The starting design was a 68-residue minibinder set against thiamine phosphate synthase from Sphingomonadales. All structures and binding effects described here were computed, not measured.

Target sequence, possibly one domain of the enzyme: MRPRHPAIVPRLWLMTDERIPDLIASVRRLPRGSGIVFRHYATPLPERSRLFRRLHRIAVARGLLIVRAGADRMPGEAGTHARRGGGFITWPVHDRKEAMRAVRRGADALFVSPIHATRSHTGAPGIGGRAGRRIGQGFGVPLIALGGMNARRFHRLRASGFHGWAAIDALCGSR

Starting binder: MPVEIFKFPDYVAVAYGGEDPAVFSYENFERFKRKMLERYGLDEEEIRKPPSPEKLRQLREVIDEVLA

Predicted starting complex, target first:
């Protein structure tokens, strides 16, 4: 498998979630070259497929990369999240052992989490940028910061060698 | 506190009043700047200065319009 060039790895990632009030609007305002991890596991397959088709049309029009999380293939997907595949592979990692395994499985990007404490996981503090970098450093694969992230936090984190960041809430529209 | 404008290679983020940064494509950031200038006479330098309550309302209004 040929490694991907870092310049083509999205620096900004929307993690989709059924609770996002207006997912279509959120996707439409993503900067060109951004990524989407399409999750929606609780959405029945017919509806999930229809939603994916809408997102895929937007992704083509706006130059977005969309990867599928979950077992059910989505026609037009550019790759997979947390799953082997022949396309672009993203992988969530929480420690060095997981990162090494993800790289062996062909990950094109490592989603290192949780960098900051999140509302969705109470009581669990973030590990911070330095510890997060240690998880993924040295593999030659871009690191994407996940967990309690927003643009201000990423600005501070850039000195730690992260390529980009991912969020559910911070990339939604008006809250 | 000042309005923060973080320019990344692919996008721009704007934070004001202690709020989470709003993320703009460069296309939308240009629209935001144009609206602020034409409607309120505020260029980027003036946008960055600590906002009055009136400027906070103006920022929120235009950001919401651009990111609608």

The binder laid three strands against the target. On the first, E4 formed a salt bridge with target R152, while F6 and F8 rested on the target helix spanning A151 to R158. On the other two, Y11 and V23 covered a largely hydrophobic patch made of target L12, P31, W165 and L171. Loop residue D10 paired with target R11, and the binder's third helix reached target R29 and S174. Each candidate was built from, and compared with, the parent sequence, meaning the best design up to that point.

## Candidate 1

A15->W enlarged a second-strand alanine that only grazed target R152. Predicted binding was much weaker, and no reliable pose emerged. The bulky indole may not have fitted beside the target helix.

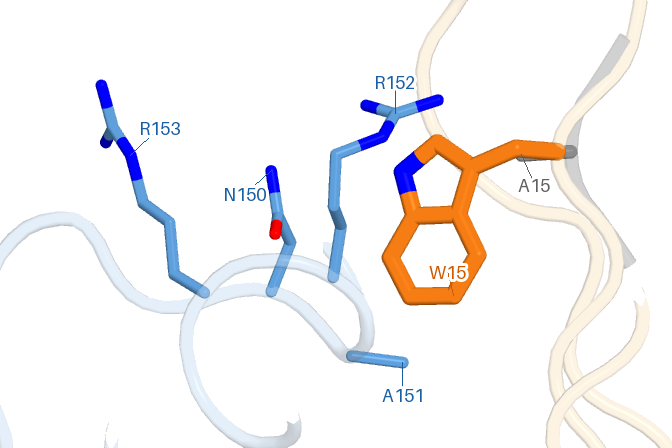
A15->W overlaid on the parent pose, with the old side chain gray, the new one orange and target N150 to R153 blue. In every panel, a dashed line is a polar contact in that particular model; the description keeps to bonds found in a majority of the models.

## Candidate 2

A15->E + P21->E + V23->F changed the same alanine, a proline lying against target N150, A151 and R152, and a valine touching target W165 and L171. The candidate underperformed in silico. E15 formed a salt bridge with target R152, E21 hydrogen-bonded to the backbone of target A151, and F23 spanned the hydrophobic patch. Elsewhere, D64 gained a salt bridge to target R29, but the third helix lost hydrogen bonds to target S174 and R29, and S25 left target P31. Those losses may have outweighed the gains.

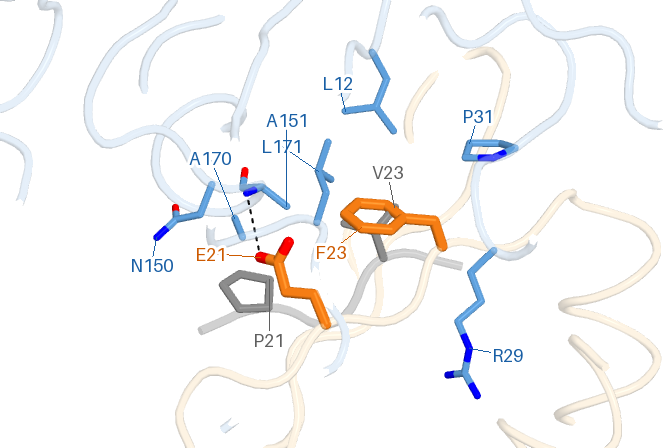
V23->F and P21->E among target L12, P31, N150, A151 and L171.

## Candidate 3

P9->E + D10->L + P21->Y replaced a proline skimming target R11, the aspartate paired with that arginine, and the proline against target N150 to R152. The modelled interface deteriorated, and the binder could not be placed with confidence. Leucine cannot form a salt bridge, which offered one possible explanation.

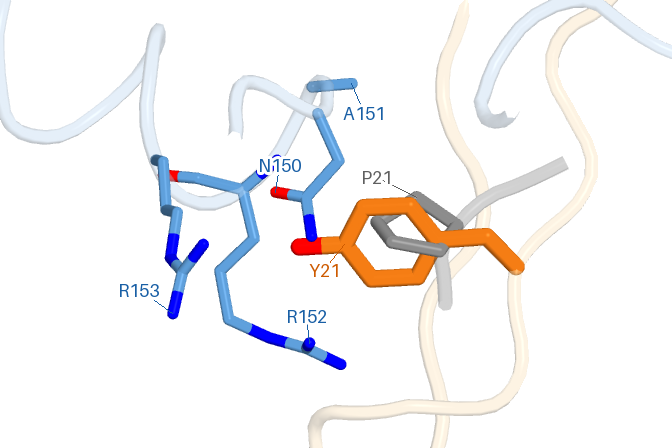
P21->Y overlaid on the parent pose beside target N150 to R153.

## Candidate 4

F6->N + D10->S + S25->M altered the ring against target R152 and H155, the partner of target R11, and a serine touching target P31. The combination was predicted to destabilize the complex severely. No dependable pose remained, perhaps because aromatic packing and a charge pair were removed together.

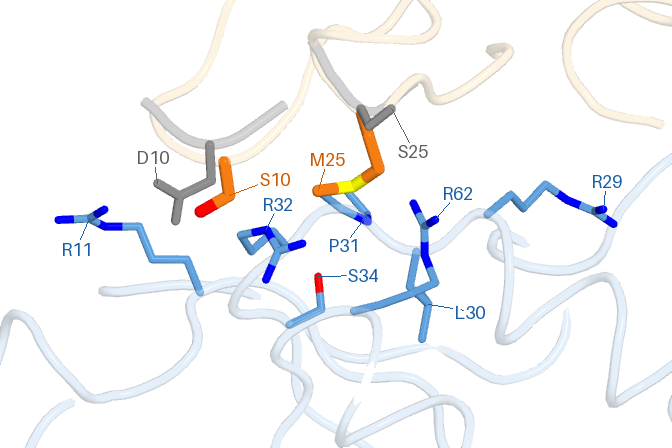
D10->S and S25->M overlaid on the parent pose near target R11, R29 and P31.

## Candidate 5

F8->W enlarged a first-strand ring that lay against target A151, F154, H155 and R158. Predicted binding was weaker. W8 kept target F154 and R158 but lost the other two contacts, suggesting that the larger ring sat less snugly along the helix.

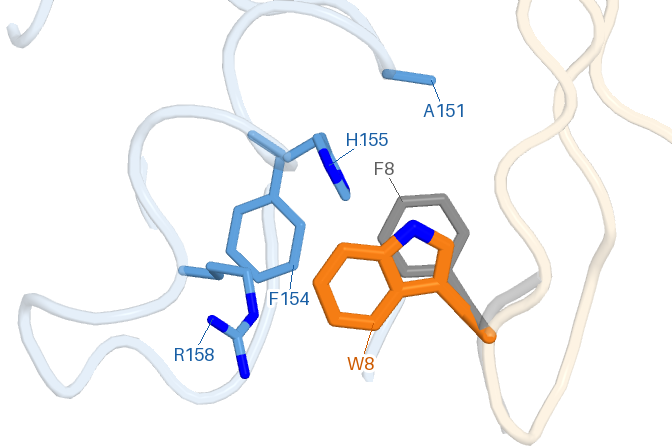
F8->W beside target A151, F154, H155 and R158.

## Candidate 6

F6->V + A13->L + E19->D changed the ring on target R152 and H155, an alanine just reaching target A151, and a glutamate whose backbone hydrogen-bonded to target R152. This candidate underperformed badly in silico and had no trustworthy pose. Lost packing at position 6 or crowding at position 13 could have contributed.

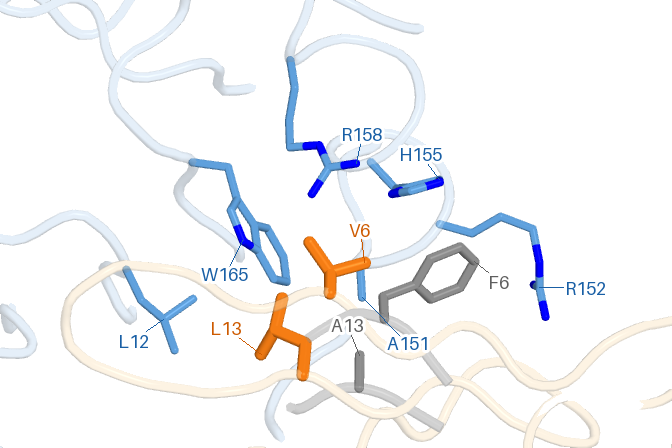
F6->V and A13->L with target A151, R152, H155 and W165.

## Candidate 7

V23->I added one carbon to the third-strand valine touching target W165 and L171. Predicted binding was essentially unchanged, and the starting design remained the parent sequence. I23 leaned on target P31 instead, while S25 lost its contact there, in what looked like an even trade.

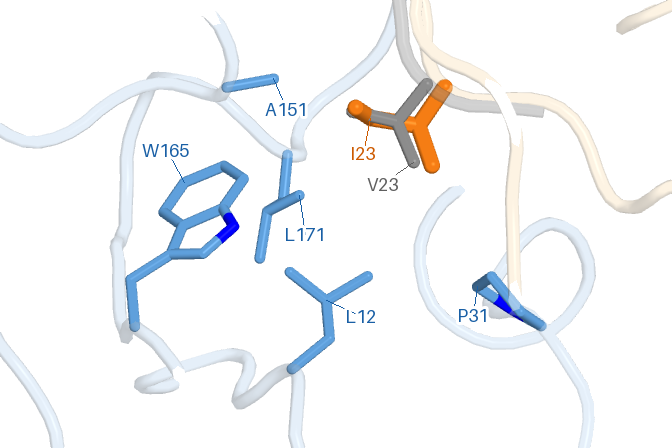
V23->I among target L12, P31, W165 and L171.

## Candidate 8

D10->P + A15->G + D20->L replaced the partner of target R11 and two residues in marginal contact with target R152 and N150, respectively. The modelled interface deteriorated sharply, leaving the pose uncertain. Besides the missing charge pair, backbone effects were plausible, since proline restricts a loop and glycine loosens a strand.

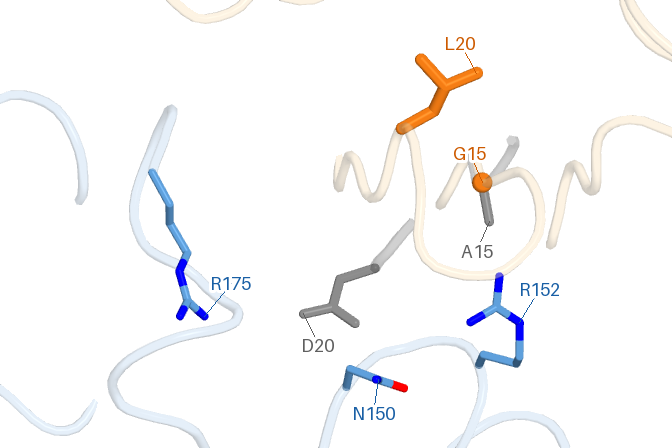
D20->L and A15->G overlaid on the parent pose near target N150, R152 and R175.

## Candidate 9

K7->Y + F8->E + V23->I changed a lysine with no lasting target contact, the ring against target A151, F154, H155 and R158, and the valine on target W165 and L171. The candidate outperformed the starting design in silico and became the parent sequence. E8 formed a salt bridge with target R158, Y7 made no consistent contact, and I23 again took over target P31 from S25. Because V23->I alone had been neutral, the new charge pair was a likely contributor, although its effect was not isolated.

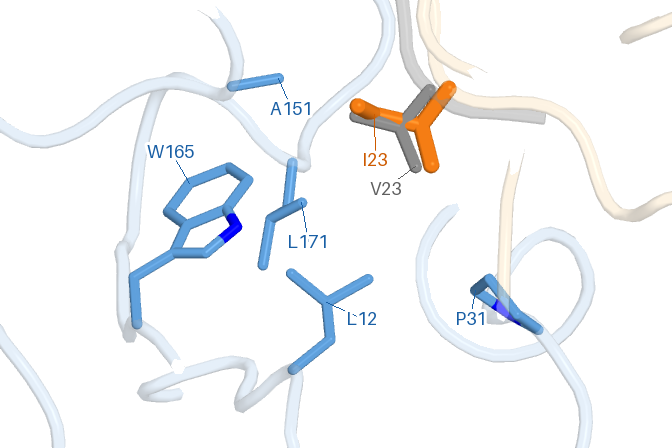
V23->I beside target L12, P31, W165 and L171.

## Candidate 10

E8->A + D20->W + L67->D replaced the glutamate paired with target R158, an aspartate now hydrogen-bonded to target N150, and a leucine brushing target R29. Predicted binding was far weaker, with no credible pose. Removing two polar contacts while adding bulk at position 20 may have been responsible.

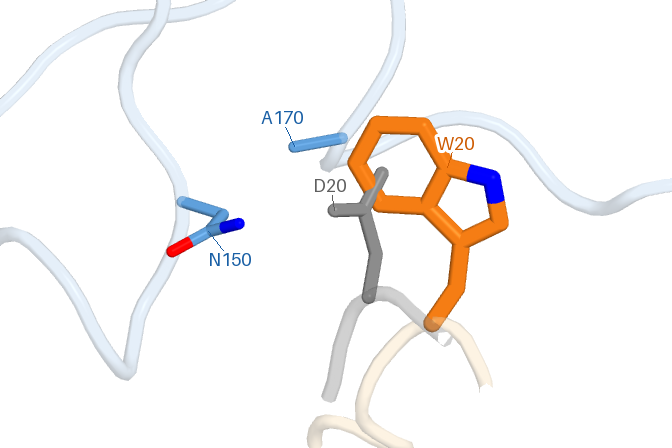
D20->W overlaid on the parent pose near target N150 and A170.

## Candidate 11

P9->D + Y11->M + A15->K altered a proline resting on target R11, a tyrosine that touched target L12 and P31 and hydrogen-bonded to target W165, and the alanine near target R152. Together they were predicted to destabilize the complex greatly, and the binder's placement was unresolved. Methionine probably could not replace the tyrosine's ring and hydroxyl, and K15 may have repelled target R152.

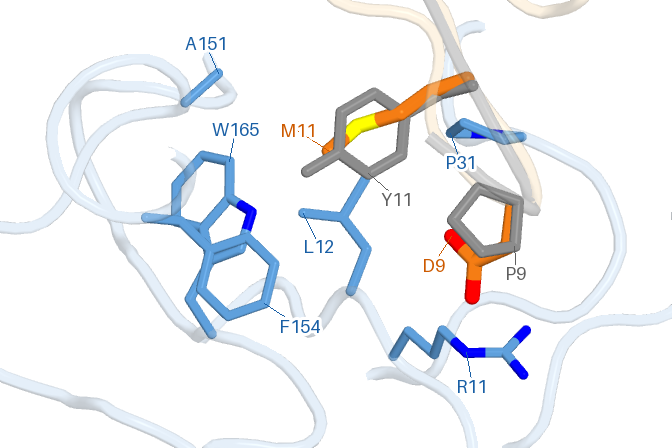
Y11->M and P9->D overlaid on the parent pose near target R11, L12, P31 and W165.

## Candidate 12

P21->L replaced the third-strand proline lying against target N150, A151 and R152. The modelled interface improved, and the substitution was carried forward. The binder shifted, with the L21 backbone hydrogen-bonding to target R29. F6 gained target A151, and E8 added packing against target F154 and a hydrogen bond to target H155, although D20 lost its bond to target N150. The benefit seemed to come from reseating the binder, perhaps by lifting proline's backbone constraint, more than from the leucine side chain.

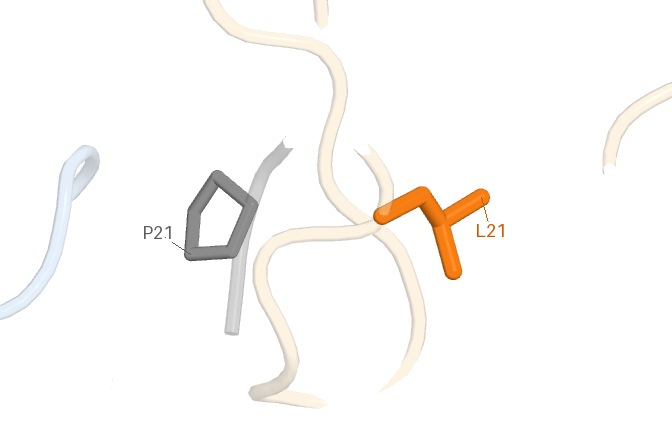
P21->L with the earlier binder overlaid on the new pose and no target residue close enough to be drawn.

## Candidate 13

F6->L + I23->T + D64->N changed the ring on target A151, R152 and H155, an isoleucine now on target L12, P31 and W165, and an aspartate now paired with target R29 and R175. In silico, the candidate underperformed by a wide margin. L6 kept the same neighbours, but T23 lost target W165, and N64 only skimmed target R29. The likely costs were the lost salt bridges and a smaller, polar side chain on the hydrophobic patch.

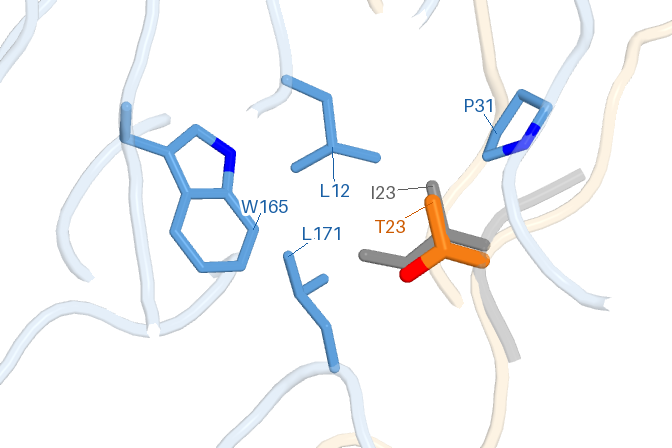
I23->T among target L12, P31, W165 and L171.

## Candidate 14

Y7->W + D10->W + D20->T replaced a tyrosine grazing target R158, the partner of target R11, and an aspartate that lay against target A151 and hydrogen-bonded to its backbone. The modelled interface deteriorated markedly. W10 touched target R11 and F154, and T20 kept the hydrogen bond but not the packing. New backbone hydrogen bonds, from W7 to target R158 and from G18 to target N150, apparently could not offset losses that included the salt bridge to target R11.

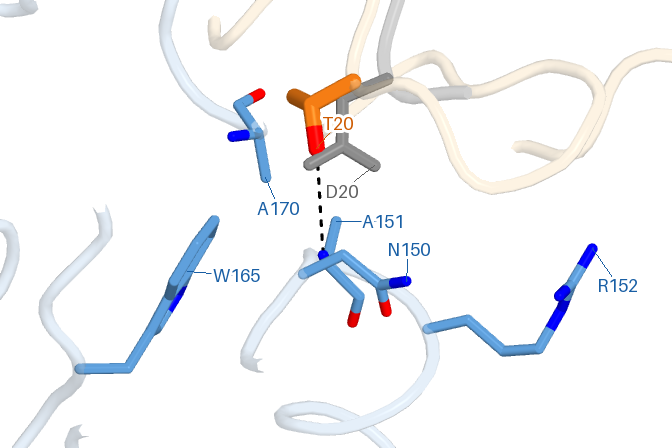
D20->T beside target N150, A151 and R152.

## Candidate 15

I23->F + R60->K + A68->E changed the isoleucine on target L12, P31 and W165, a third-helix arginine just reaching target S174, and a terminal alanine with no regular contact. Predicted binding was stronger, so all three entered the parent sequence. F23 kept the isoleucine's contacts and added target L171, while the Y7 backbone gained a hydrogen bond to target R158. K60 had no stable partner, and E68 only brushed target R62. Fuller coverage of the patch was the most plausible reason, but F23 was never tested alone, and it had not been enough to carry candidate 2.

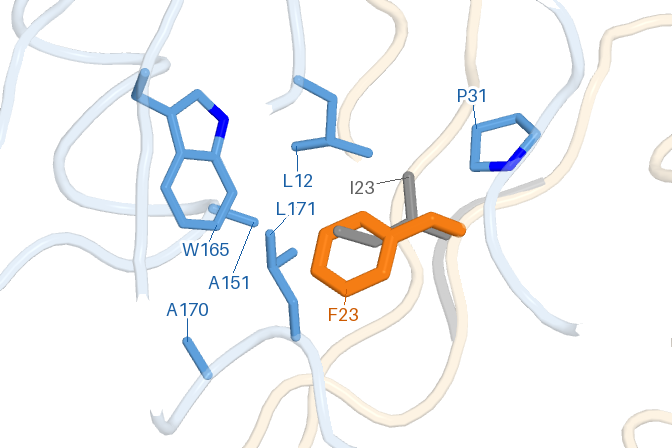
I23->F among target L12, P31, W165 and L171.

## Candidate 16

Y11->M + E19->D + L21->Y replaced the tyrosine on target L12, P31 and W165, a glutamate lightly touching target G173 and S174, and a leucine now only grazing target R29 and S174. The set was predicted to destabilize the complex heavily, and no convincing pose was found. As in candidate 11, suspicion fell on losing Y11, though other substitutions accompanied it both times.

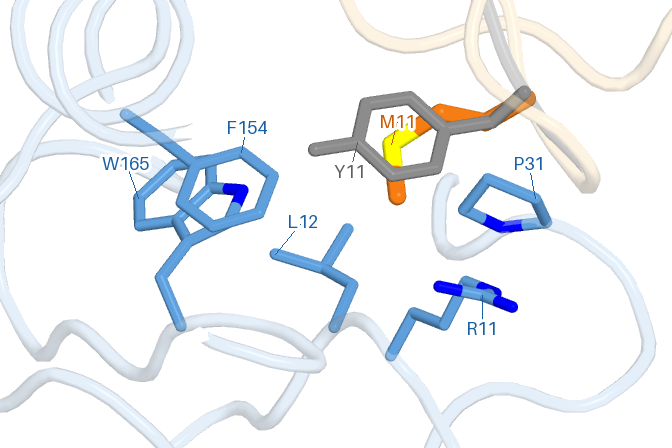
Y11->M beside target L12, P31 and W165.

## Candidate 17

D10->A + A13->L + D20->P changed the partner of target R11, the alanine near target A151, and the aspartate bonded to that residue's backbone. Predicted binding was much weaker. A10 and L13 made only glancing contacts, and P20 made none that persisted. The binder shifted, F6 lost target A151 and R152, and Y7 lost its bond to target R158, suggesting that the two aspartates had helped hold the strands in position.

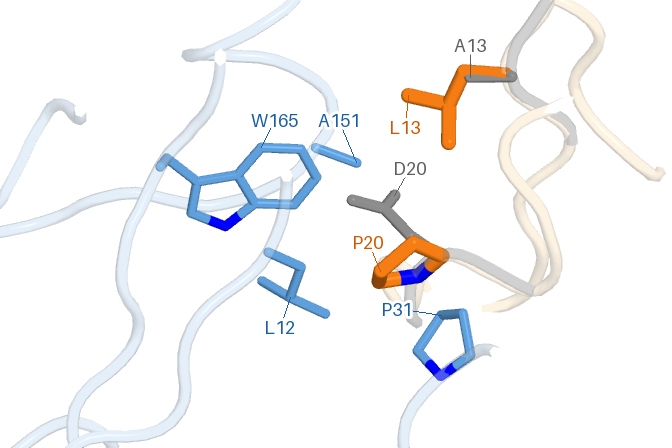
D20->P and A13->L near target L12, A151 and W165, with the earlier binder overlaid on the new pose.

## The final design and what the target favored

Candidate 15 was the best design overall and far outperformed the start in silico. It carried K7->Y + F8->E + P21->L + V23->F + R60->K + A68->E, and its interface was predicted with confidence.

Final binder: MPVEIFYEPDYVAVAYGGEDLAFFSYENFERFKRKMLERYGLDEEEIRKPPSPEKLRQLKEVIDEVLE

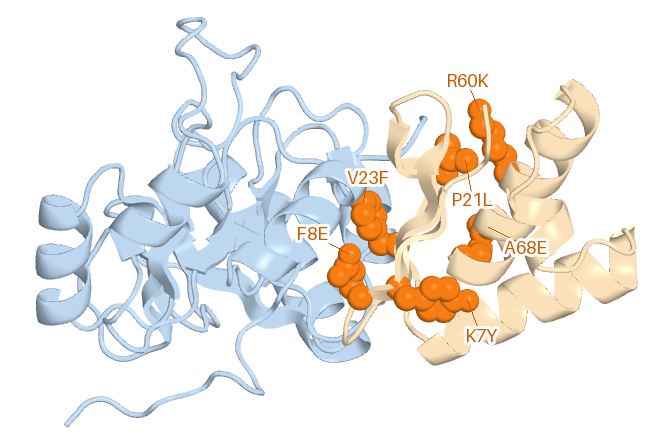
The whole final complex, with the target pale blue, the binder pale orange and side chains that differ from the start as orange spheres.

The predictions favored aromatic packing surrounded by acidic side chains that met the target's arginines. Binder Y11 and F23 covered the patch of target L12, P31, W165 and L171, while F6 lay against target A151, R152 and H155. Binder E4, E8, D10 and D64 paired with target R152, R158, R11 and R29, respectively, and D20 hydrogen-bonded to the backbone of target A151. At binder position 21, leucine was preferred to proline, apparently because of how the binder settled.

The predictions disfavored tryptophan at binder positions 8 and 15, each tested alone. Every candidate that replaced F6, D10, Y11, D20 or D64, or enlarged A13, also underperformed in silico. Those substitutions always came in combinations, so the evidence for each was less direct, but it favored keeping the two rings and three acids and leaving binder positions 13 and 15 small.